# A nanobody against a putative inactive receptor kinase from Triticinae

The binder covered a target surface of strands and adjoining loops, where exposed tryptophan, tyrosine and histidine rings lay among acidic side chains. The target was a putative inactive receptor kinase from Triticinae, possibly a single domain of it, and the binder was a 123-residue nanobody. All structures and outcomes here were computed, with a model rating each interface, and none was measured.

Target: MADDTKSLILFLLLSSSSLCFGSESDILCLRSLQQSVIDPNSVLKSSWIFEYPREGYICPFIGVECWHPNENRVLSVHLHNLGLQGTFPQGLQHCSSMTHLDLSNNNFSGPIPDISWLNPYLTYLDLSYNNFSGEIPESIVNLEYLNVLNLQHN

Starting nanobody: QVQLQESGGGLVQPGGSLRLSCAASGDISSFDIVGWYRQAPGHQRELVAVKINERATRYTESVKGRFTISRDNARKMVYLQMNSLKPEDTAVYYCNAIKWVRVDGDYHAERYWGQGTQVTVSS

Predicted structure:
Amino acid sequence: MADDTKSLILFLLLSSSSLCFGSESDILCLRSLQQSVIDPNSVLKSSWIFEYPREGYICPFIGVECWHPNENRVLSVHLHNLGLQGTFPQGLQHCSSMTHLDLSNNNFSGPIPDISWLNPYLTYLDLSYNNFSGEIPESIVNLEYLNVLNLQHN
Amino acid sequence: QVQLQESGGGLVQPGGSLRLSCAASGDISSFDIVGWYRQAPGHQRELVAVKINERATRYTESVKGRFTISRDNARKMVYLQMNSLKPEDTAVYYCNAIKWVRVDGDYHAERYWGQGTQVTVSS
């Protein structure tokens, strides 16, 4: 009986150890992104199915790559040319391990917000060919490891 | 055919050091991201260290200050220097590499894994 309690506590700790690798956070990232965008072609609605969670179930989602295919930890989000609309999807702040973000060639609008909350290891950011408006936020300099930054045609 | 092979694992006392090596062979010129994972019995595989590009390196919290990842692109080698080893570092260590490829205008990750090398830290 006591050993069963220790085993349950260890199991719960292992299940909730997402802070280092962000699995619950990464699921929140993608769920919030899906909820905030306007998806006229139902691309995310048809692919991003959250009803039966299991290890790695977000990795086959359209536009999503994971660090390991059996773990819910997002490496990249590539949603190029999908007809998406709305404002910048702020749920992306929960993708703490993401290195690549591509939202190019969609119909996103409104200002590009303060993006200092994006993963400091982000190396690729493409927001080009959208309807974003306003000034480039000064916080862009906080993305120290950025190799590619495309903001043209907004 | 691309293969990753780890070496340098073994038995070590707490406080000791090991250097893991990962050799890449086969028909490949370079990797974009290199890293080390580990898996202890009964646990999920976890990220230990990753070199995302020339400037960006990430470590899991429990190894910061003790482990150092490095790479030698000319020799297609990846290293993990492990200092101040603790019993909780006991695991099979896997080398990982990622190459970004474009398929129909989208980036996709080609992932490569080694077979693993055992590290045992016991008092």
């Amino acid at each position: 009986m006591a050993d069963d309690t220790k085993s349950l506590i260890l199991f719960l700790l292992l299940s909730s150890s997402s802070l280092c690798f962000g699995s619950e956070s990464d699921i929140l990232c993608l769920r919030s992104l899906q909820q905030s965008v306007i998806d006229p072609n139902s691309v995310l609605k048809s692919s991003w199915i959250f009803e039966y969670p299991r290890e790695g179930y977000i990795c086959p989602f359209i536009g999503v790559e994971c660090w390991h295919p059996n773990e819910n930890r997002v490496l990249s989000v590539h949603l190029h040319n999908l007809g998406l609309q709305g404002t910048f999807p702020q749920g992306l702040q929960h993708c703490s391990s993401m290195t690549h973000l591509d939202l190019s060639n969609n119909n996103f609008s409104g200002p590009i917000p303060d993006i200092s909350w994006l993963n400091p290891y982000l190396t690729y950011l493409d927001l080009s060919y959208n309807n974003f408006s306003g000034e480039i936020p000064e916080s862009i300099v906080n993305l120290e490891y950025l190799n590619v930054l495309n903001l043209q045609h907004n | 055919q691309v293969q990753l092979q780890e070496s340098g694992g073994g038995l070590v006392q707490p406080g000791g050091s090991l250097r893991l090596s990962c050799a890449a062979s086969g028909d490949i010129s370079s990797f974009d991201i290199v890293g080390w994972y580990r898996q202890a019995p009964g646990h999920q595989r976890e990220l230990v260290a990753v070199k995302i590009n020339e400037r960006a390196t990430r470590y899991t919290e429990s190894v910061k200050g003790r482990f150092t990842i490095s790479r030698d692109n000319a020799r297609k080698m990846v290293y993990l220097q492990m200092n101040s080893l603790k019993p909780e570092d006991t695991a099979v260590y896997y080398c990982n590499a990622i190459k970004w490829v474009r398929v129909d205008g989208d980036y996709h990750a080609e992932r490569y894994w080694g077979q693993g090398t055992q590290v045992t830290v016991s008092s």

Residues are numbered sequentially along each chain, without an antibody numbering scheme. Each variant was made from, and compared with, the working design, meaning the best so far.

## CDR2 and the base of CDR3

The first variant combined Ala56→Tyr and Thr57→Ile in CDR2. Ala56 had rested on target Tyr145, while Thr57 grazed target Tyr121. The model found this variant far less likely to bind and could not place it reliably. A bulky ring at 56 may have crowded the target's tyrosines, though either change could have been responsible.

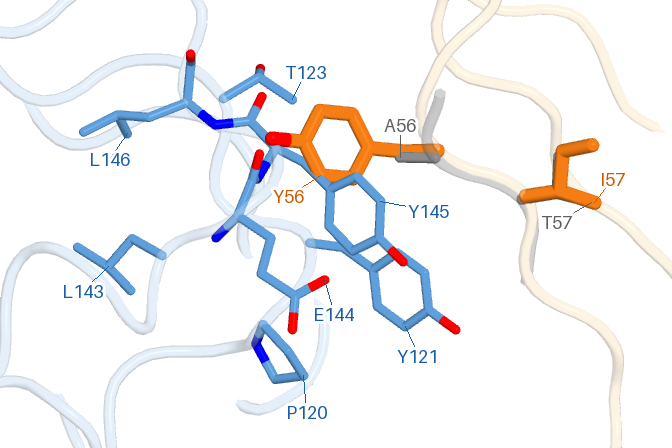
Ala56→Tyr and Thr57→Ile laid onto the earlier pose near target Tyr121 and Tyr145, with old side chains gray, new ones orange and target residues blue. These views use one predicted model apiece and draw its polar contacts as dashes; a bond that most other predictions lack is treated as absent in the text.

Ile52→Phe in CDR2 came with Arg111→His in CDR3. Ile52 had packed against target Thr99 and Tyr121, and Arg111 had formed a salt bridge with target Glu65 and a hydrogen bond to the Cys66 backbone. Binding became less likely, by the model. No dependable pose emerged, leaving both an oversized ring and a lost charge as possible causes.

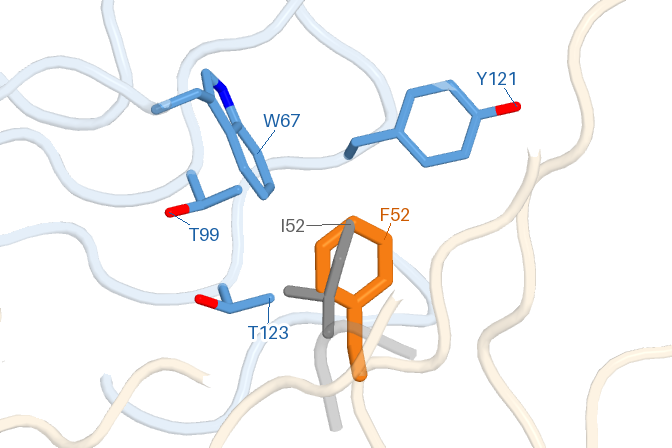
Ile52→Phe beside target Trp67, Thr99 and Tyr121.

Arg111→His was then paired with Asp106→Thr, at a CDR3 position that had only brushed target His80. This variant was predicted to be more likely to bind, and it became the working design. Thr106 lay lightly against target His78, His80 and Asp102, and His111 against Cys66, Trp67 and Leu75. Binder Ile52 gained target Trp67, and binder Trp100 and Tyr107 reached His78. Removing a negative charge near Asp102 may have helped. The salt bridge at 111 appeared dispensable, making Phe52 the likelier problem in the previous variant.

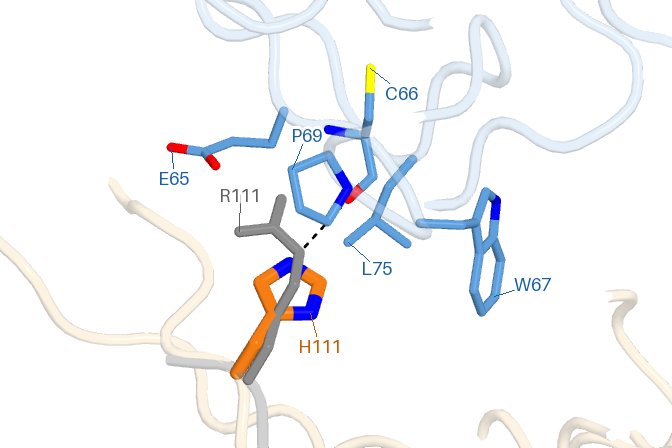
Arg111→His near target Glu65, Cys66, Trp67 and Leu75.

Another variant carried Ile52→Val and Gly105→Arg. Ile52 now spanned target Trp67, Thr99 and Tyr121, whereas Gly105 in CDR3 scarcely met His80. The model judged the pair less likely to bind. Arg105 packed on target His80, but Val52 kept only Thr99, and binder Trp100 lost His78. Valine, one carbon shorter, probably could not reach the two aromatic rings.

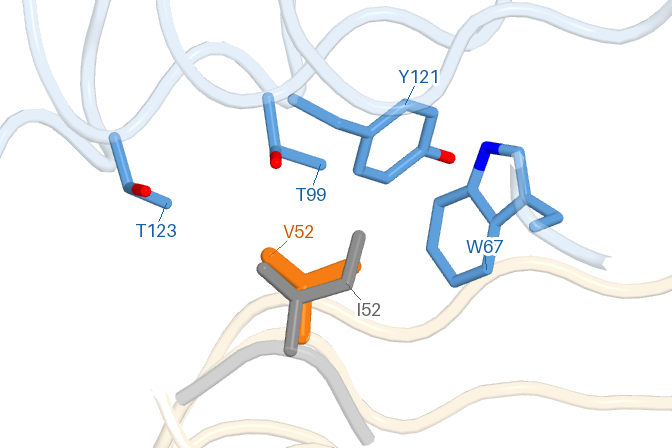
Ile52→Val among target Trp67, Thr99 and Tyr121.

Ile52→Val was also tried with Ala56→Ser, replacing the methyl group that sat on target Tyr145. The predicted chance of binding fell. Ser56 kept Tyr145 and hydrogen-bonded to the target's Pro120 backbone, but Val52 again held only Thr99. The new polar contact apparently did not make up for the missing packing.

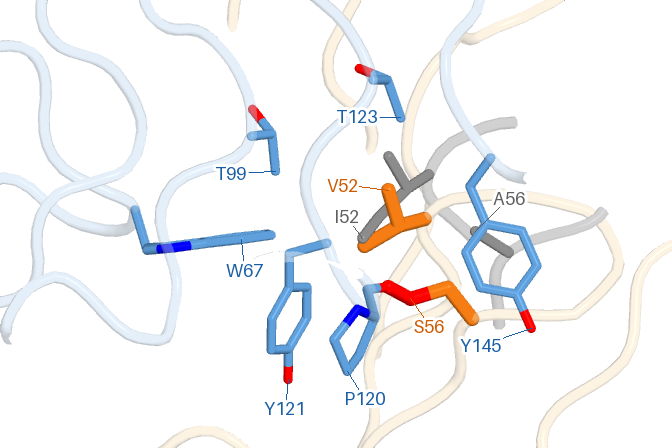
Ile52→Val and Ala56→Ser near target Trp67, Thr99, Pro120, Tyr121 and Tyr145.

Ala56→Ser next accompanied Arg55→Lys in CDR2, where the arginine had lain on target Tyr145 and hydrogen-bonded to the Glu144 backbone. By the model, this variant was less likely to bind. Lys55 retained the packing without the hydrogen bond, and Ser56 touched target Tyr121 and Tyr145. The lost bond or a hydroxyl between the rings could have been the cost.

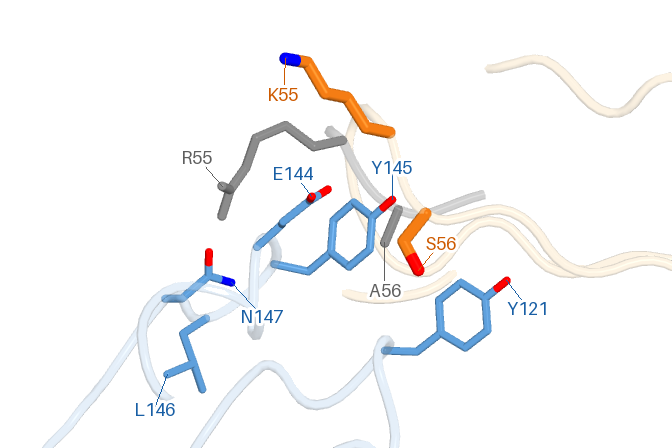
Arg55→Lys and Ala56→Ser beside target Tyr121, Glu144 and Tyr145.

Ile33→Thr in CDR1 was combined with Ile52→Val, altering two residues that packed on target Trp67. The result was less likely to bind in the prediction. Thr33 still touched Trp67, while Val52 once more lost Trp67 and Tyr121. The same losses alongside three different partners implicated the valine, although it was never tested alone.

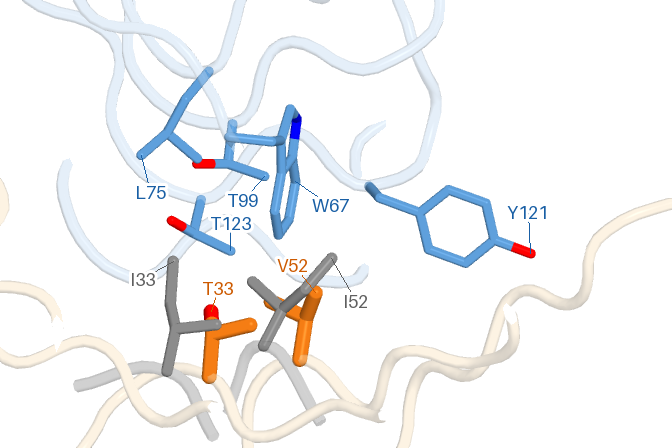
Ile33→Thr and Ile52→Val around target Trp67, Thr99 and Tyr121.

## The strand face and its neighbors

Ala56→Asn, at the contact with target Tyr145, was joined by Trp100→Gln in CDR3. The binder's tryptophan had covered target Leu75, Ser76, His78 and His100, also hydrogen-bonding to the last. The model rated binding far less likely and found no reliable pose. A flexible amide was probably a poor substitute for a broad ring on these strands, though Asn56 may have contributed.

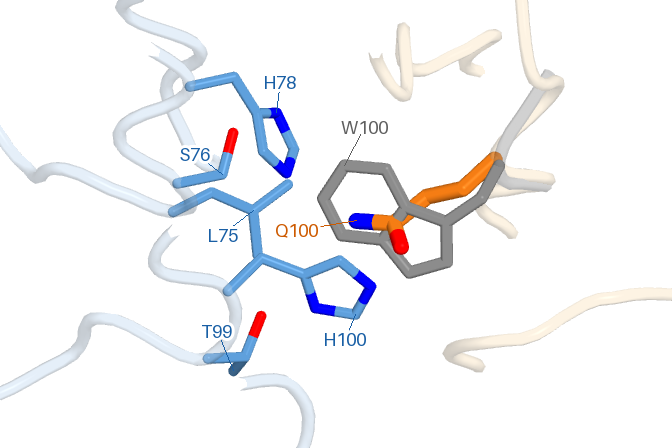
Trp100→Gln laid onto the earlier pose over target Leu75, Ser76, His78 and His100.

Arg58→Asp reversed the charge of a CDR2 residue that leaned on target Tyr121, and Val103→Arg changed a CDR3 residue with no steady contact. Together they made binding more likely, by the model, and both entered the working design. Asp58 stayed on Tyr121 and Arg103 remained free. Hydrogen bonds appeared from binder Tyr37 to target Arg73, Thr106 to target Asp102, and the Ala109 backbone to target Glu65, while Ile52 lost Trp67. These scattered shifts suggested a small resettling of the binder, attributable to neither change alone.

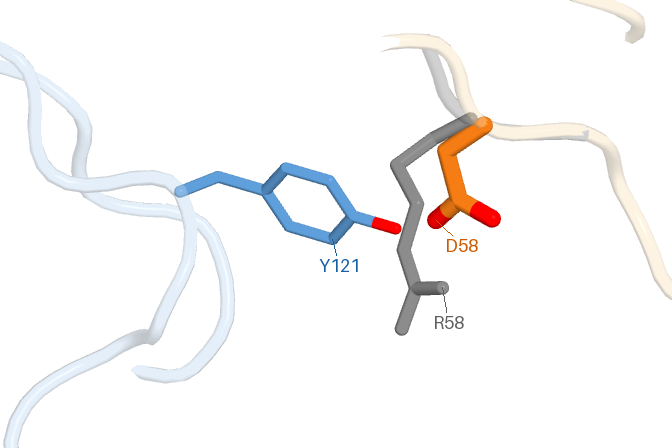
Arg58→Asp next to target Tyr121.

Thr57→Val and Trp100→Thr altered the light touch on target Tyr121 and the ring over target Leu75, Ser76 and His100. This variant was far less likely to bind, according to the model, and had no trustworthy pose. Threonine was probably too small to cover the strands. However, both variants that removed the hydroxyl at 57 had fared very poorly, so that change remained suspect too.

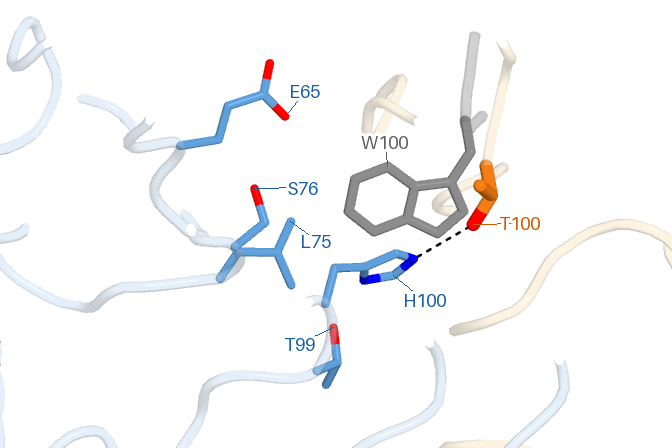
Trp100→Thr facing target Leu75, Ser76 and His100.

Arg55→Lys, Trp100→Phe and His108→Arg were made together. Arg55 had contacted target Glu144 and Tyr145, Trp100 lay on the strands, and His108 in CDR3 had hydrogen-bonded to target Glu65. The model considered this variant more likely to bind, and all three changes were carried forward. Arg108 formed a salt bridge with Glu65 and both packed on and hydrogen-bonded to target His78. Phe100 kept target Leu75 and His100, and Lys55 kept only Tyr145. Restoring a positive partner for Glu65 while retaining a ring at 100 was a plausible explanation, but no change was isolated.

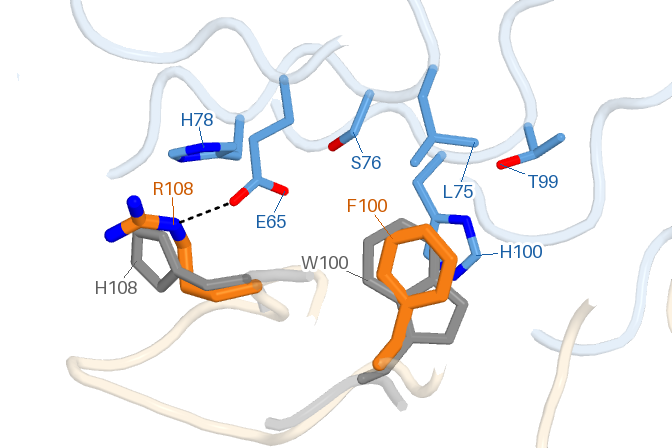
Trp100→Phe and His108→Arg near target Glu65, Leu75, His78 and His100.

## The target's tyrosines and the CDR3 tip

Lys55→Arg and Ala56→Leu changed residues resting on target Tyr145, with Ala56 now touching Tyr121 as well. The predicted likelihood of binding stayed about the same, so the working design stood. Arg55 regained its bond to the target's Glu144 backbone, and Leu56 packed on both tyrosines. Neither that bond nor the extra bulk seemed to add much.

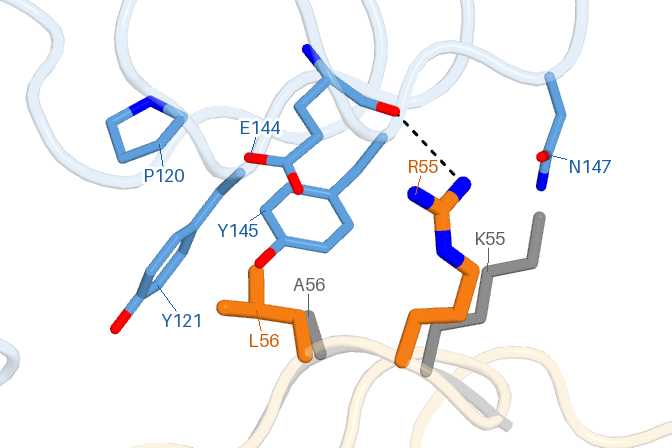
Lys55→Arg and Ala56→Leu beside target Tyr121, Glu144 and Tyr145.

The same two changes were repeated with Tyr107→Leu, at a CDR3 residue that packed on target Tyr124. Here the model found binding less likely. Leu107 touched Tyr124 and His78, but binder Thr106 lost His78, and framework Gln44 and Arg45 lost packing on target Glu55 and His68. Only position 107 differed from the previous variant, which tied the decline to it. A flat ring probably suited Tyr124 better than a branched chain.

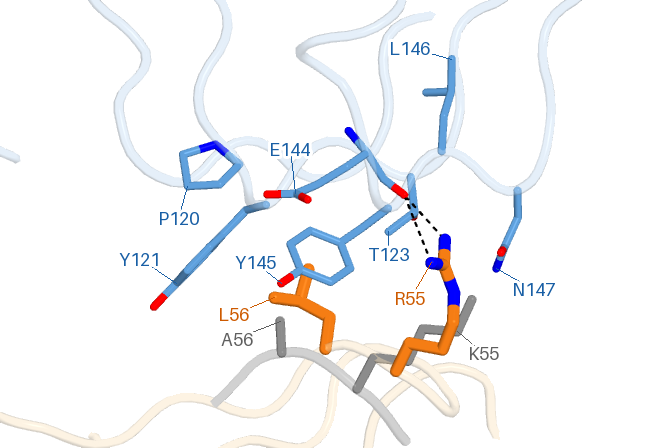
Lys55→Arg and Ala56→Leu near target Tyr121, Glu144, Tyr145 and Asn147.

Ser30→Arg, at a CDR1 position without steady contact, was paired with Ala56→Leu against the target's two tyrosines. The model saw essentially no difference in the chance of binding. Arg30 found no partner, and Leu56 touched the same rings as alanine, which probably left little to gain.

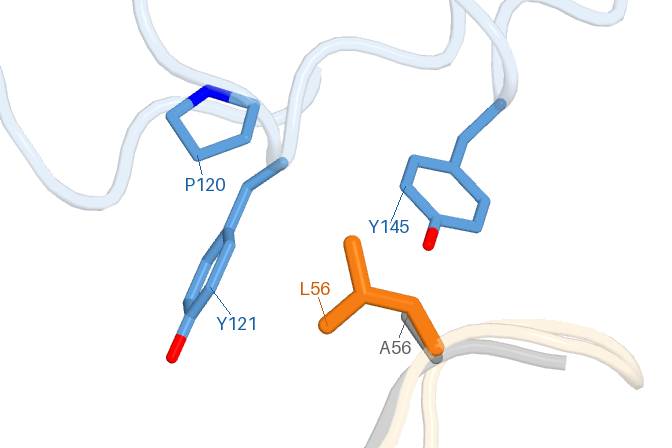
Ala56→Leu against target Tyr121 and Tyr145.

Asp104→Gly removed a CDR3 side chain that skimmed target His80, while Tyr107→Leu replaced the ring on target Tyr124. This combination was less likely to bind, by the model. Gly104 made no steady contact, and Leu107 again met His78 and Tyr124. Binder Arg102 gained a hydrogen bond to Tyr124, but Thr106 lost target His78 and His80. Leucine may have unsettled the neighboring part of the loop.

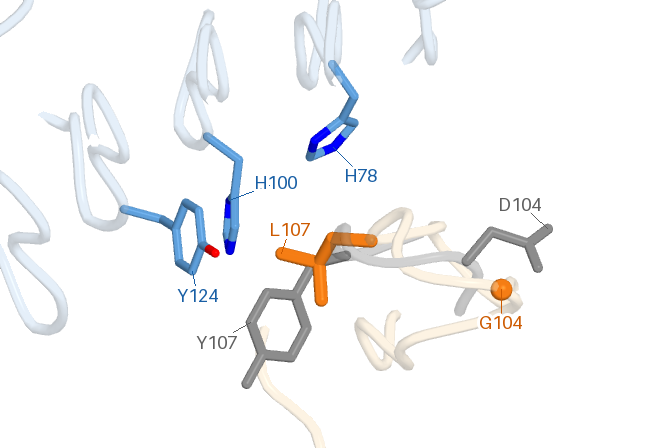
Asp104→Gly and Tyr107→Leu near target His78, His100 and Tyr124.

Lys55→Arg, on target Tyr145, was tried with Lys99→Val, at a CDR3 position with no lasting contact. Binding was predicted to be about as likely as before. Val99 stayed out of contact, while Arg55 hydrogen-bonded to target Asn147 and the backbones of Glu144 and Tyr145. These bonds brought no evident benefit, perhaps because water could satisfy the same groups.

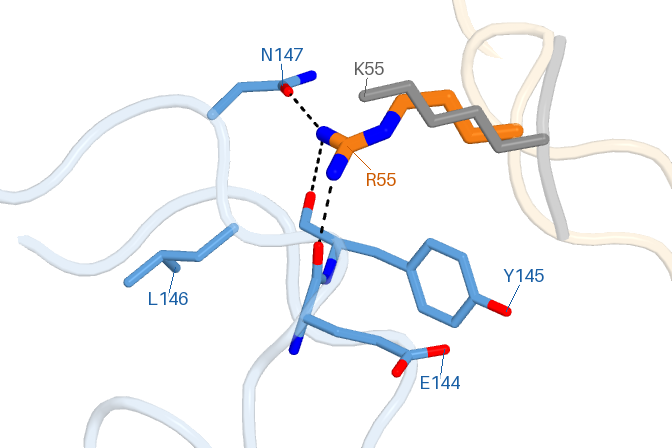
Lys55→Arg beside target Glu144, Tyr145 and Asn147.

Ala56→Leu and Asp104→Gly combined changes at the target's Tyr121 and Tyr145 pair and at the fringe of His80. The model's likelihood of binding barely moved. Both positions kept their contacts, although binder Tyr37 lost its bond to target Arg73. Glycine thus seemed tolerated at 104, pointing again to Leu107 as the cause of the earlier decline.

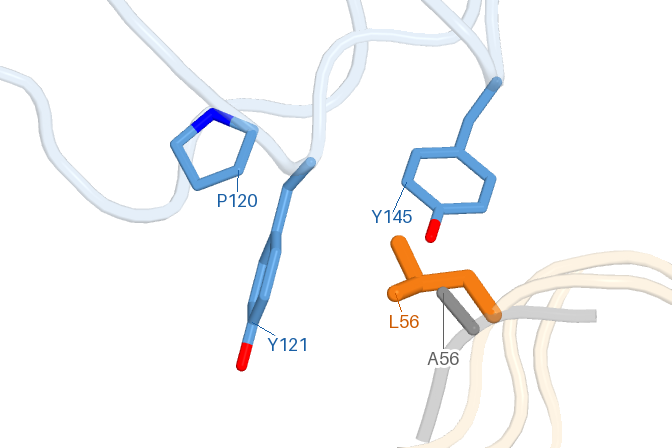
Ala56→Leu near target Pro120, Tyr121 and Tyr145.

## The whole interface

The best design was the one that introduced Phe100 and Arg108. It carried Arg55→Lys, Arg58→Asp, Trp100→Phe, Val103→Arg, Asp106→Thr, His108→Arg and Arg111→His. By the model, it was far more likely to bind than the starting nanobody, and its interface was predicted with confidence.

Final nanobody: QVQLQESGGGLVQPGGSLRLSCAASGDISSFDIVGWYRQAPGHQRELVAVKINEKATDYTESVKGRFTISRDNARKMVYLQMNSLKPEDTAVYYCNAIKFVRRDGTYRAEHYWGQGTQVTVSS

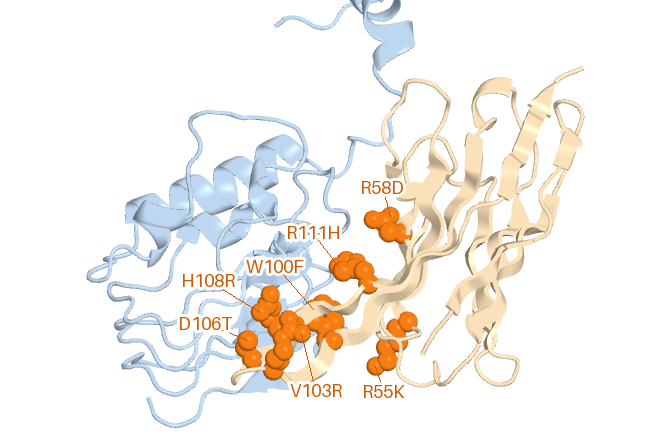
The final complex, with the target pale blue, the binder pale orange and side chains that differ from the start as orange spheres.

The predictions favored aromatic cover from CDR3: phenylalanine or tryptophan at binder position 100, over target Leu75 and His100, and tyrosine at 107 against target Tyr124. Around these, the best design placed Arg108 on target Glu65 and His78, and a neutral Thr106 beside target Asp102.

Target Trp67 was enclosed by binder Ile33, Val50, Ile52, Ile98 and His111, with isoleucine preferred at 52, where it also reached Tyr121. Near target Tyr121 and Tyr145, the model accepted alanine or leucine at 56 and lysine or arginine at 55, and the best design had Asp58 hydrogen-bonded to Tyr121. Framework residues extended the interface to target Glu55, His68 and Arg73.

The predictions argued against leucine at 107 and, from combined changes only, against valine or phenylalanine at 52, ringless polar residues at 100, serine, asparagine or tyrosine at 56, and replacing Thr57 with a purely hydrophobic residue.